Student: Which surface of the target does the binder cover?

Tutor: A largely hydrophobic stretch of helices and the neighboring strand edge on cell division protein ZapA, from Synergistales. All structures and outcomes here are predictions, untested by experiment.

Student: The target sequence is: MIKVGMDEDKRTVELNLGGRHYNIKTSLDDETTRRVVEILQEAFSQTSNRLGQEERFLLTSLHLAYNMVFLERRLQDALKDTEG

The starting minibinder is: SLELLKKLYSTAIKALAAAAKGGPEGDKEFDELMEKMKKLLGDDIEVEAFDAEEDDSPEEARLQKAILALNLYLVAAILEMESML

Structure prediction before any mutation:
Amino acid sequence: MIKVGMDEDKRTVELNLGGRHYNIKTSLDDETTRRVVEILQEAFSQTSNRLGQEERFLLTSLHLAYNMVFLERRLQDALKDTEG
Amino acid sequence: SLELLKKLYSTAIKALAAAAKGGPEGDKEFDELMEKMKKLLGDDIEVEAFDAEEDDSPEEARLQKAILALNLYLVAAILEMESML
């Protein structure tokens, strides 16, 4: 499937995290982009607002990495079941 | 694939450590690891600019941007993993 015309237009999406504004440039579709932003904002919101912005981002990264480990384990189990 | 996701996780942890280390060596290592993450996930997400506080040092502003980029790639990887379940 080949898309013509708009594949050069990457969107700039603005994020507000901890009262600061960030711009990201993405070619992901609107629905996927919104999911990415929602997941990031939710994870960030779970960190203490008493922490500095950098510490909140570092904790957010750690939470996301732990979530990846958990999901990786579930994927390993699912793939093992299908291989028999 | 699961092998790809294991590489993403390992690379993300190393990038986080490099970002926390900072300095010229830490920044170089972080940039290299982020390039590796971009290749593993594709070039679909870029952090272009942000409106940092004016009282942040240049190093603090760059660190925030770098860690935000890492966070965005981690979320993208999580979405990929969830789609496989």

What does the binder replacement D44→S do?

Tutor: It is predicted to leave binding about the same. This loop residue hydrogen-bonds to target T26 and S27 through its backbone, which probably explains why serine serves too. It also touches target L28, but the start remains the running best.

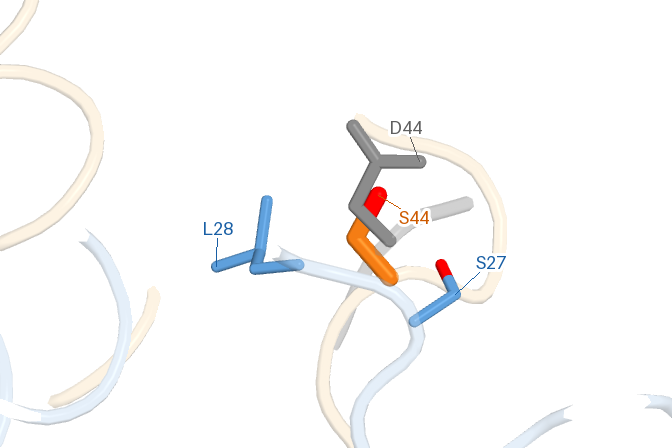
D44→S beside target S27 and L28, with the old side chain gray, the new one orange and target residues blue. Dashes in these pictures mark polar contacts in a single prediction; the text goes by what most predictions agree on, which may be fewer bonds.

Student: And L74→F, in the third helix?

Tutor: The mutant is about level by the score, so leucine stays. The ring keeps leucine's contacts with target S61 and L64 and reaches A65 and M68, while binder L2 loses target E72 and Q76.

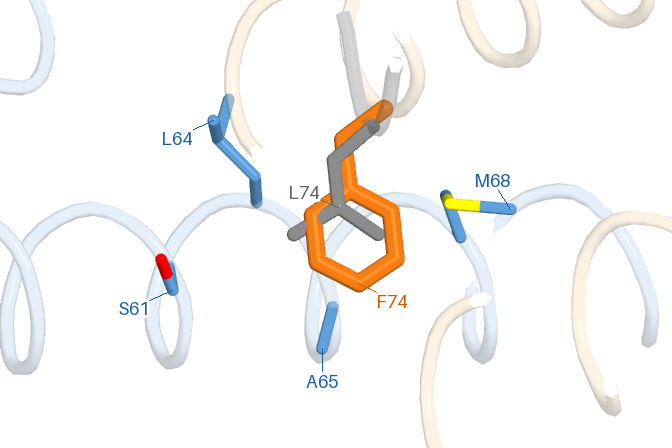
L74→F with target S61, L64, A65 and M68.

Student: What about A49→S, in the binder's strand?

Tutor: This is predicted to boost binding and becomes the running best. Alanine only grazes target N23, whereas serine forms both backbone and side-chain hydrogen bonds with it, plausibly securing the paired strands.

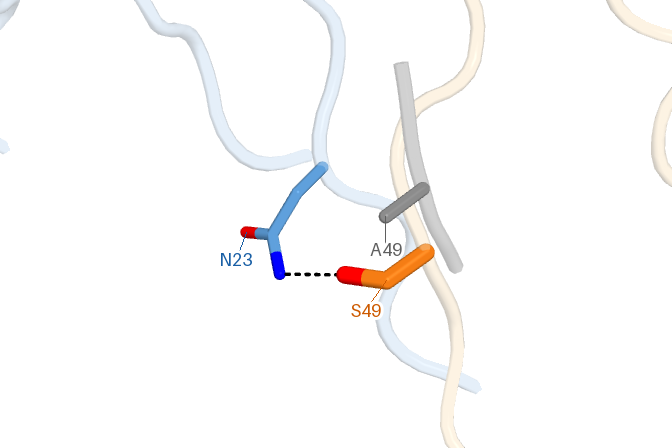
A49→S with target N23.

Student: How does E82→A fare?

Tutor: It is expected to hurt. Late in the third helix, glutamate rests against target L71, and alanine seems too short to hold any steady contact.

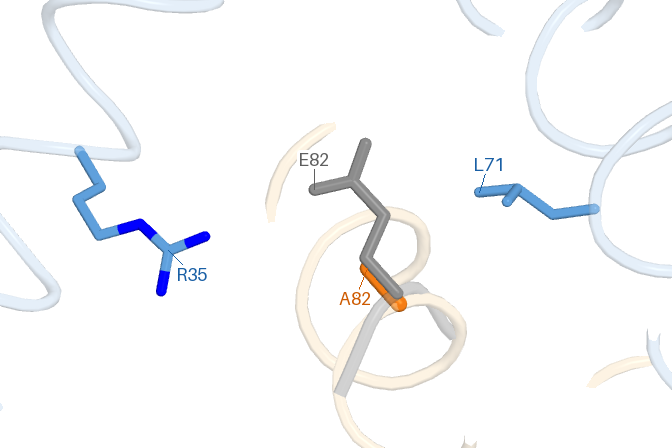
E82→A with target R35 and L71.

Student: And L63→R, early in that helix?

Tutor: Little change in affinity is expected, so leucine stays. Arginine adds a salt bridge to the existing contact with target E54, but pairing those charges brings no clear gain here.

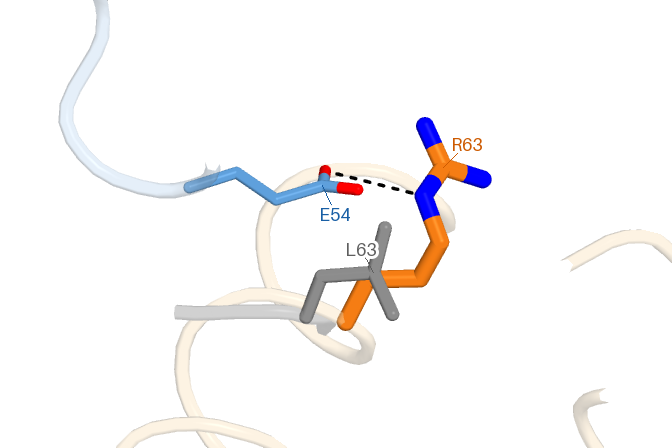
L63→R with target E54.

Student: What happens with Y9→T, in the first helix?

Tutor: It is expected to enhance affinity and joins S49 in the running best. Threonine keeps target V69, gives up M68 and hydrogen-bonds to E72. Binder A12 and L74 now reach target M68, suggesting that removing the ring lets the helices settle closer.

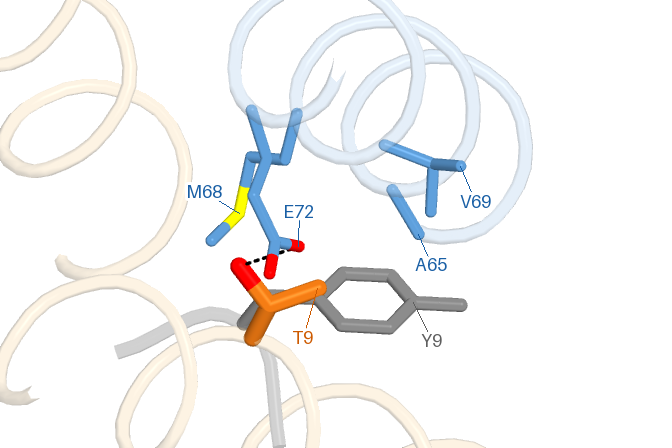
Y9→T with target A65, M68, V69 and E72.

Student: And I78→N, in the third helix?

Tutor: That is predicted to diminish binding sharply. Isoleucine lies among target L64, N67, M68 and L71, and the mutant cannot be placed reliably. A polar amide probably suits this mostly greasy patch poorly.

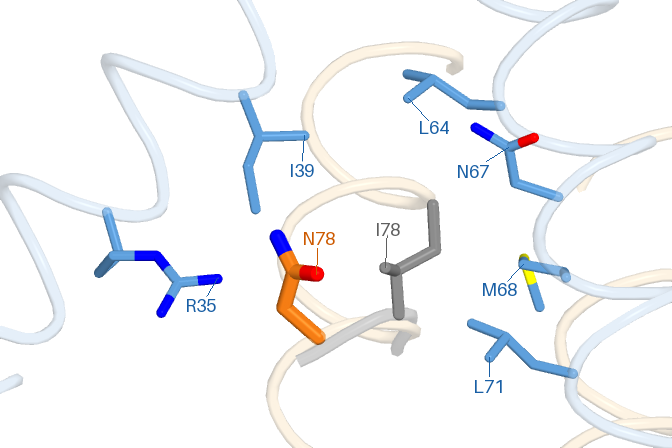
I78→N, overlaid on the earlier design's pose, with target R35, I39, L64, N67, M68 and L71.

Student: What does I45→D do in the strand?

Tutor: By the score, it is far inferior. Isoleucine nestles against target I24, T26, L28 and V36, while aspartate merely brushes S27. Binder D44 also loses its backbone bonds to target S27. The cost of burying a charge is a likely cause.

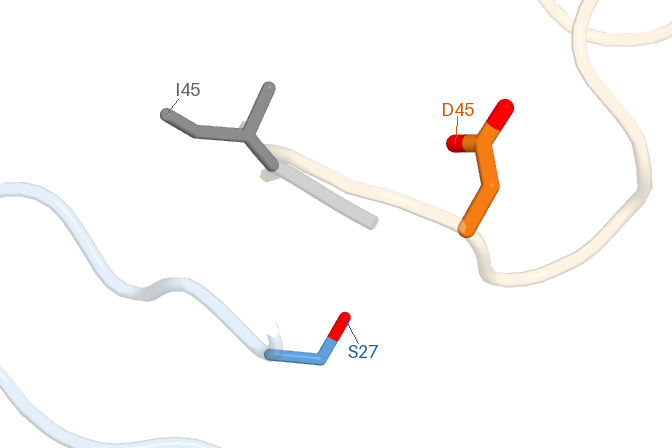
I45→D near target S27, with the old binder overlaid on the new pose.

Student: How about E48→R together with L70→P?

Tutor: The pair is expected to reduce affinity greatly. Binder E48 hydrogen-bonds to target T12 and N23 and lies along I24 and K25, while binder L70 hardly meets target S61. The mutant has no dependable binding arrangement. Proline may disrupt the third helix, or arginine the strand pairing, but their effects cannot be separated.

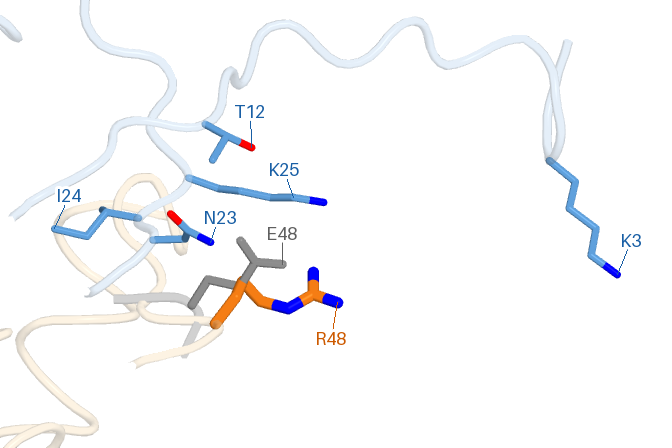
E48→R with target K3, T12, N23, I24 and K25.

Student: And T9→F?

Tutor: It is inferior by the score, so threonine stays. Phenylalanine touches target A65, M68 and V69 but forfeits the hydrogen bond to E72, and binder A12 loses target M68. With tyrosine also trailing threonine, a small polar residue appears to fit better than a ring.

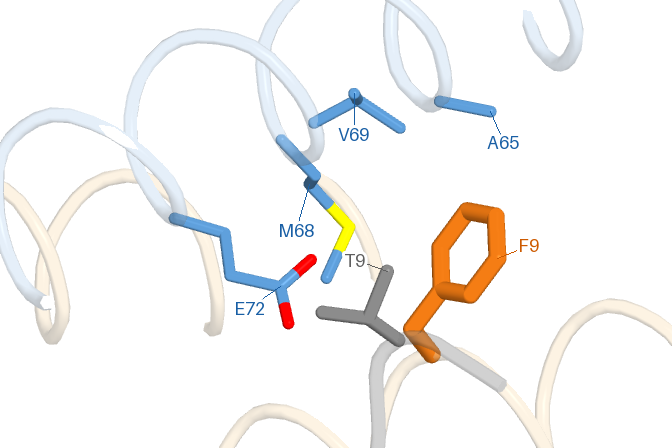
T9→F with target A65, M68, V69 and E72.

Student: What about M84→Y, near the binder's C-terminus?

Tutor: It is expected to hurt badly. Both residues only skim target L75, so the local contacts don't explain it. Farther away, binder D44 loses a hydrogen bond to target S27, and binder I45 loses target L28.

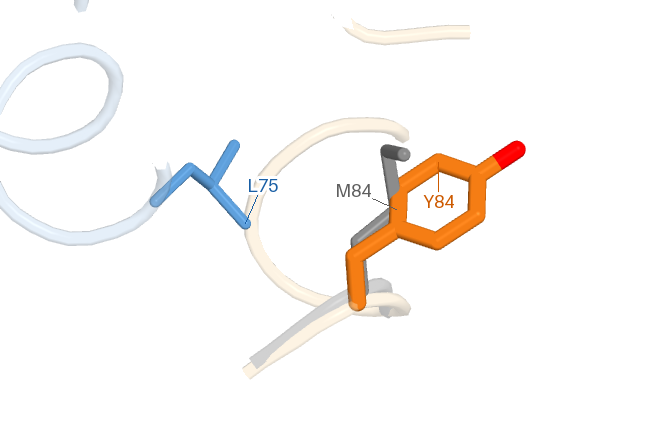
M84→Y with target L75.

Student: And L74→M?

Tutor: This mutant is superior by the score and becomes the running best. Methionine retains target S61, L64 and M68 and adds A65. Phenylalanine reaches the same residues without benefit in the starting design, so methionine's flexibility may be what matters.

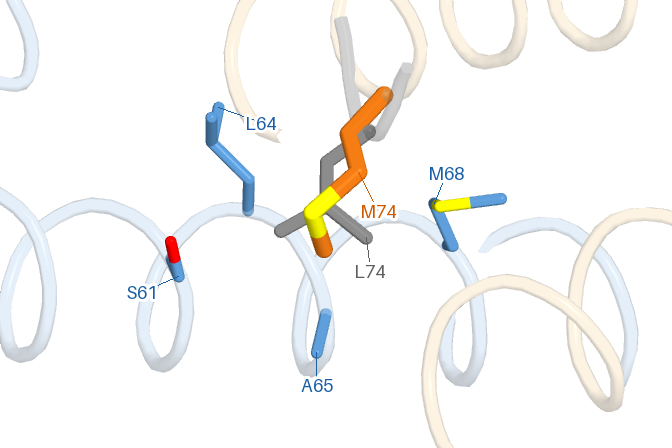
L74→M with target S61, L64, A65 and M68.

Student: How does L5→A fare, in the first helix?

Tutor: It is predicted to diminish binding severely. Leucine leans on target L75, and with alanine the binder's placement becomes uncertain. The larger side chain may support both that contact and the binder's own fold.

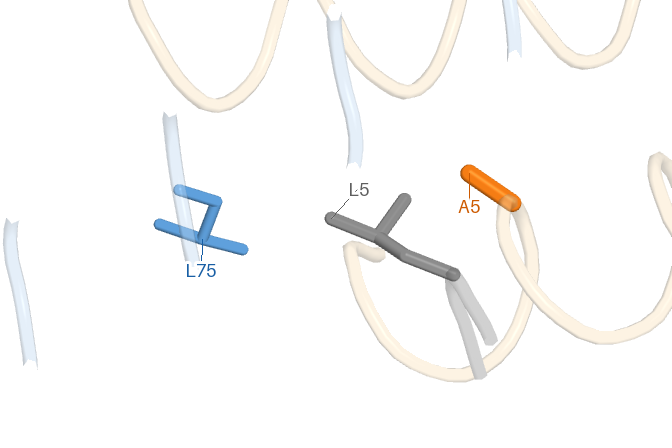
L5→A, overlaid on the earlier design's pose, with target L75.

Student: And L8→H, a turn along?

Tutor: That replacement is expected to reduce affinity. Either residue makes only glancing contact with target M68. Contacts shift around binder D43 and D44, but they offer no clear explanation.

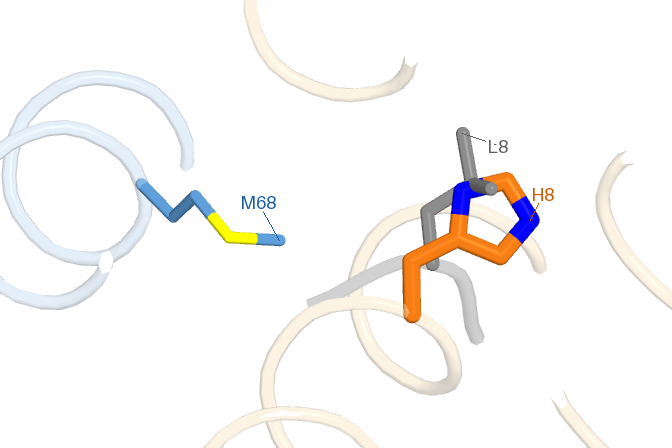
L8→H with target M68.

Student: What does V75→F do in the third helix?

Tutor: It is far inferior by the score. Both side chains meet target V36, I39, L40 and L64, but in the mutant, binder L79 loses target V36 and I39. The ring probably crowds a site that valine already fills.

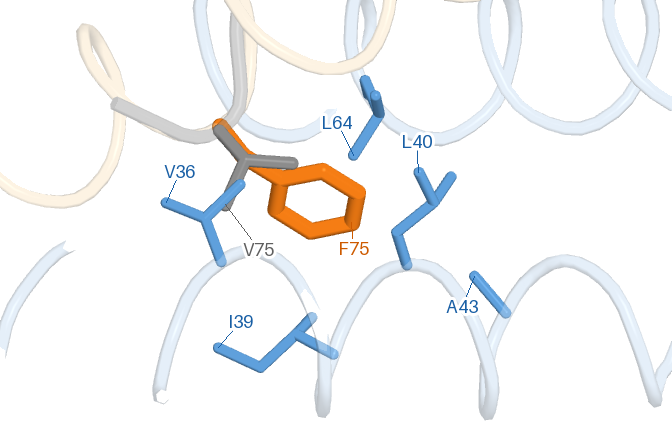
V75→F with target V36, I39, L40, A43 and L64.

Student: And L16→I, in the first helix, together with L63→R?

Tutor: Together they are expected to help, and both enter the running best. Isoleucine keeps leucine's contacts with target S61 and L62. Arginine turns a faint contact with target E54 into a salt bridge, and binder E53 gains one with target R20. Arginine alone is neutral in an earlier design and isoleucine is never seen alone, so neither can take the credit.

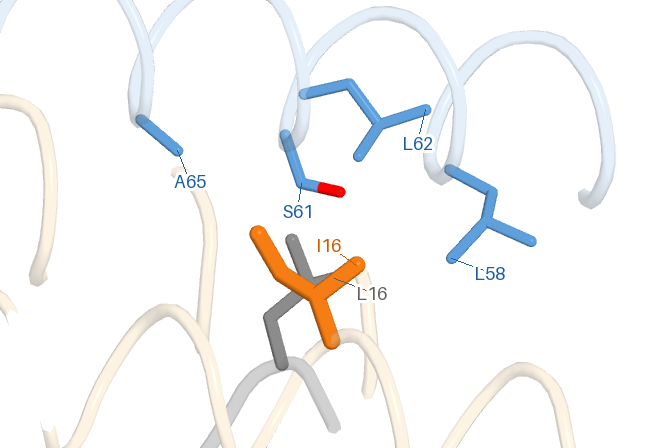
L16→I with target L58, S61, L62 and A65.

Student: What about N71→L with I78→T, both in the third helix?

Tutor: Predicted binding is about unchanged, so neither is kept. Leucine loses asparagine's hydrogen bonds to the backbone of target F57 and S61 but lies against both, along with L40 and T60. Threonine retains only faint contact with target M68 and L71. A hydrophobic gain at one site might offset a loss at the other.

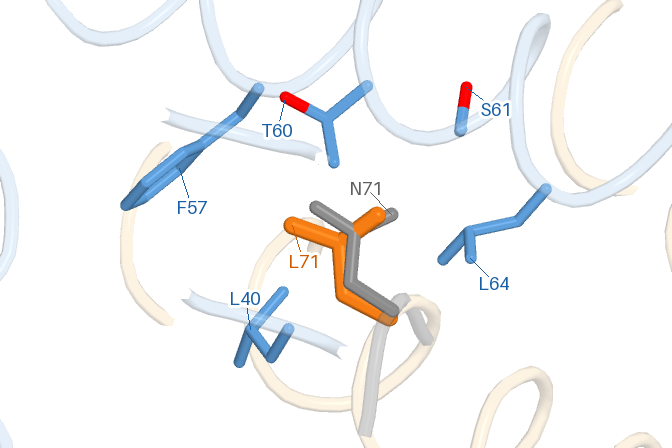
N71→L with target L40, F57, T60, S61 and L64.

Student: Which design is best overall?

Tutor: The one carrying Y9→T, L16→I, A49→S, L63→R and L74→M, which is far superior to the start by the score.

Its sequence is: SLELLKKLTSTAIKAIAAAAKGGPEGDKEFDELMEKMKKLLGDDIEVESFDAEEDDSPEEARRQKAILALNLYMVAAILEMESML

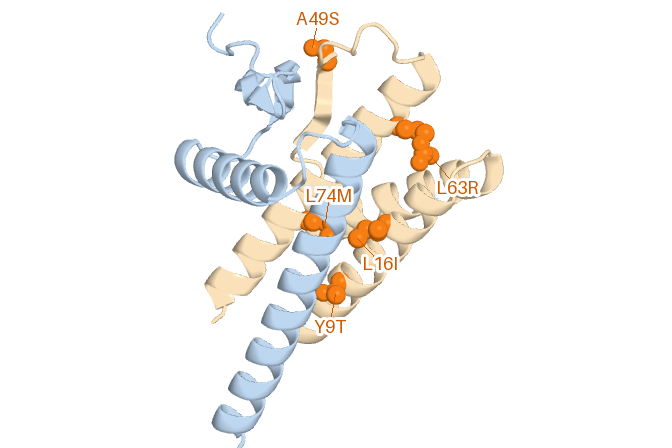
The final complex, with the target pale blue, the binder pale orange and side chains that differ from the start as orange spheres.

Student: So what does this target want from a binder?

Tutor: The predictions favor aliphatic side chains against its hydrophobic face: binder L5, I45, a compact V75 and I78, with a flexible methionine at 74. Around them, they favor small hydrogen-bonding residues, T9 facing target E72 and S49 facing target N23, and glutamate over alanine at 82. Binder I16 and R63 are favored as a pair.

They disfavor a charge at binder position 45, an amide at 78, aromatic rings at 9, 75 and 84, histidine at 8, alanine at 5, and arginine at 48 combined with proline at 70.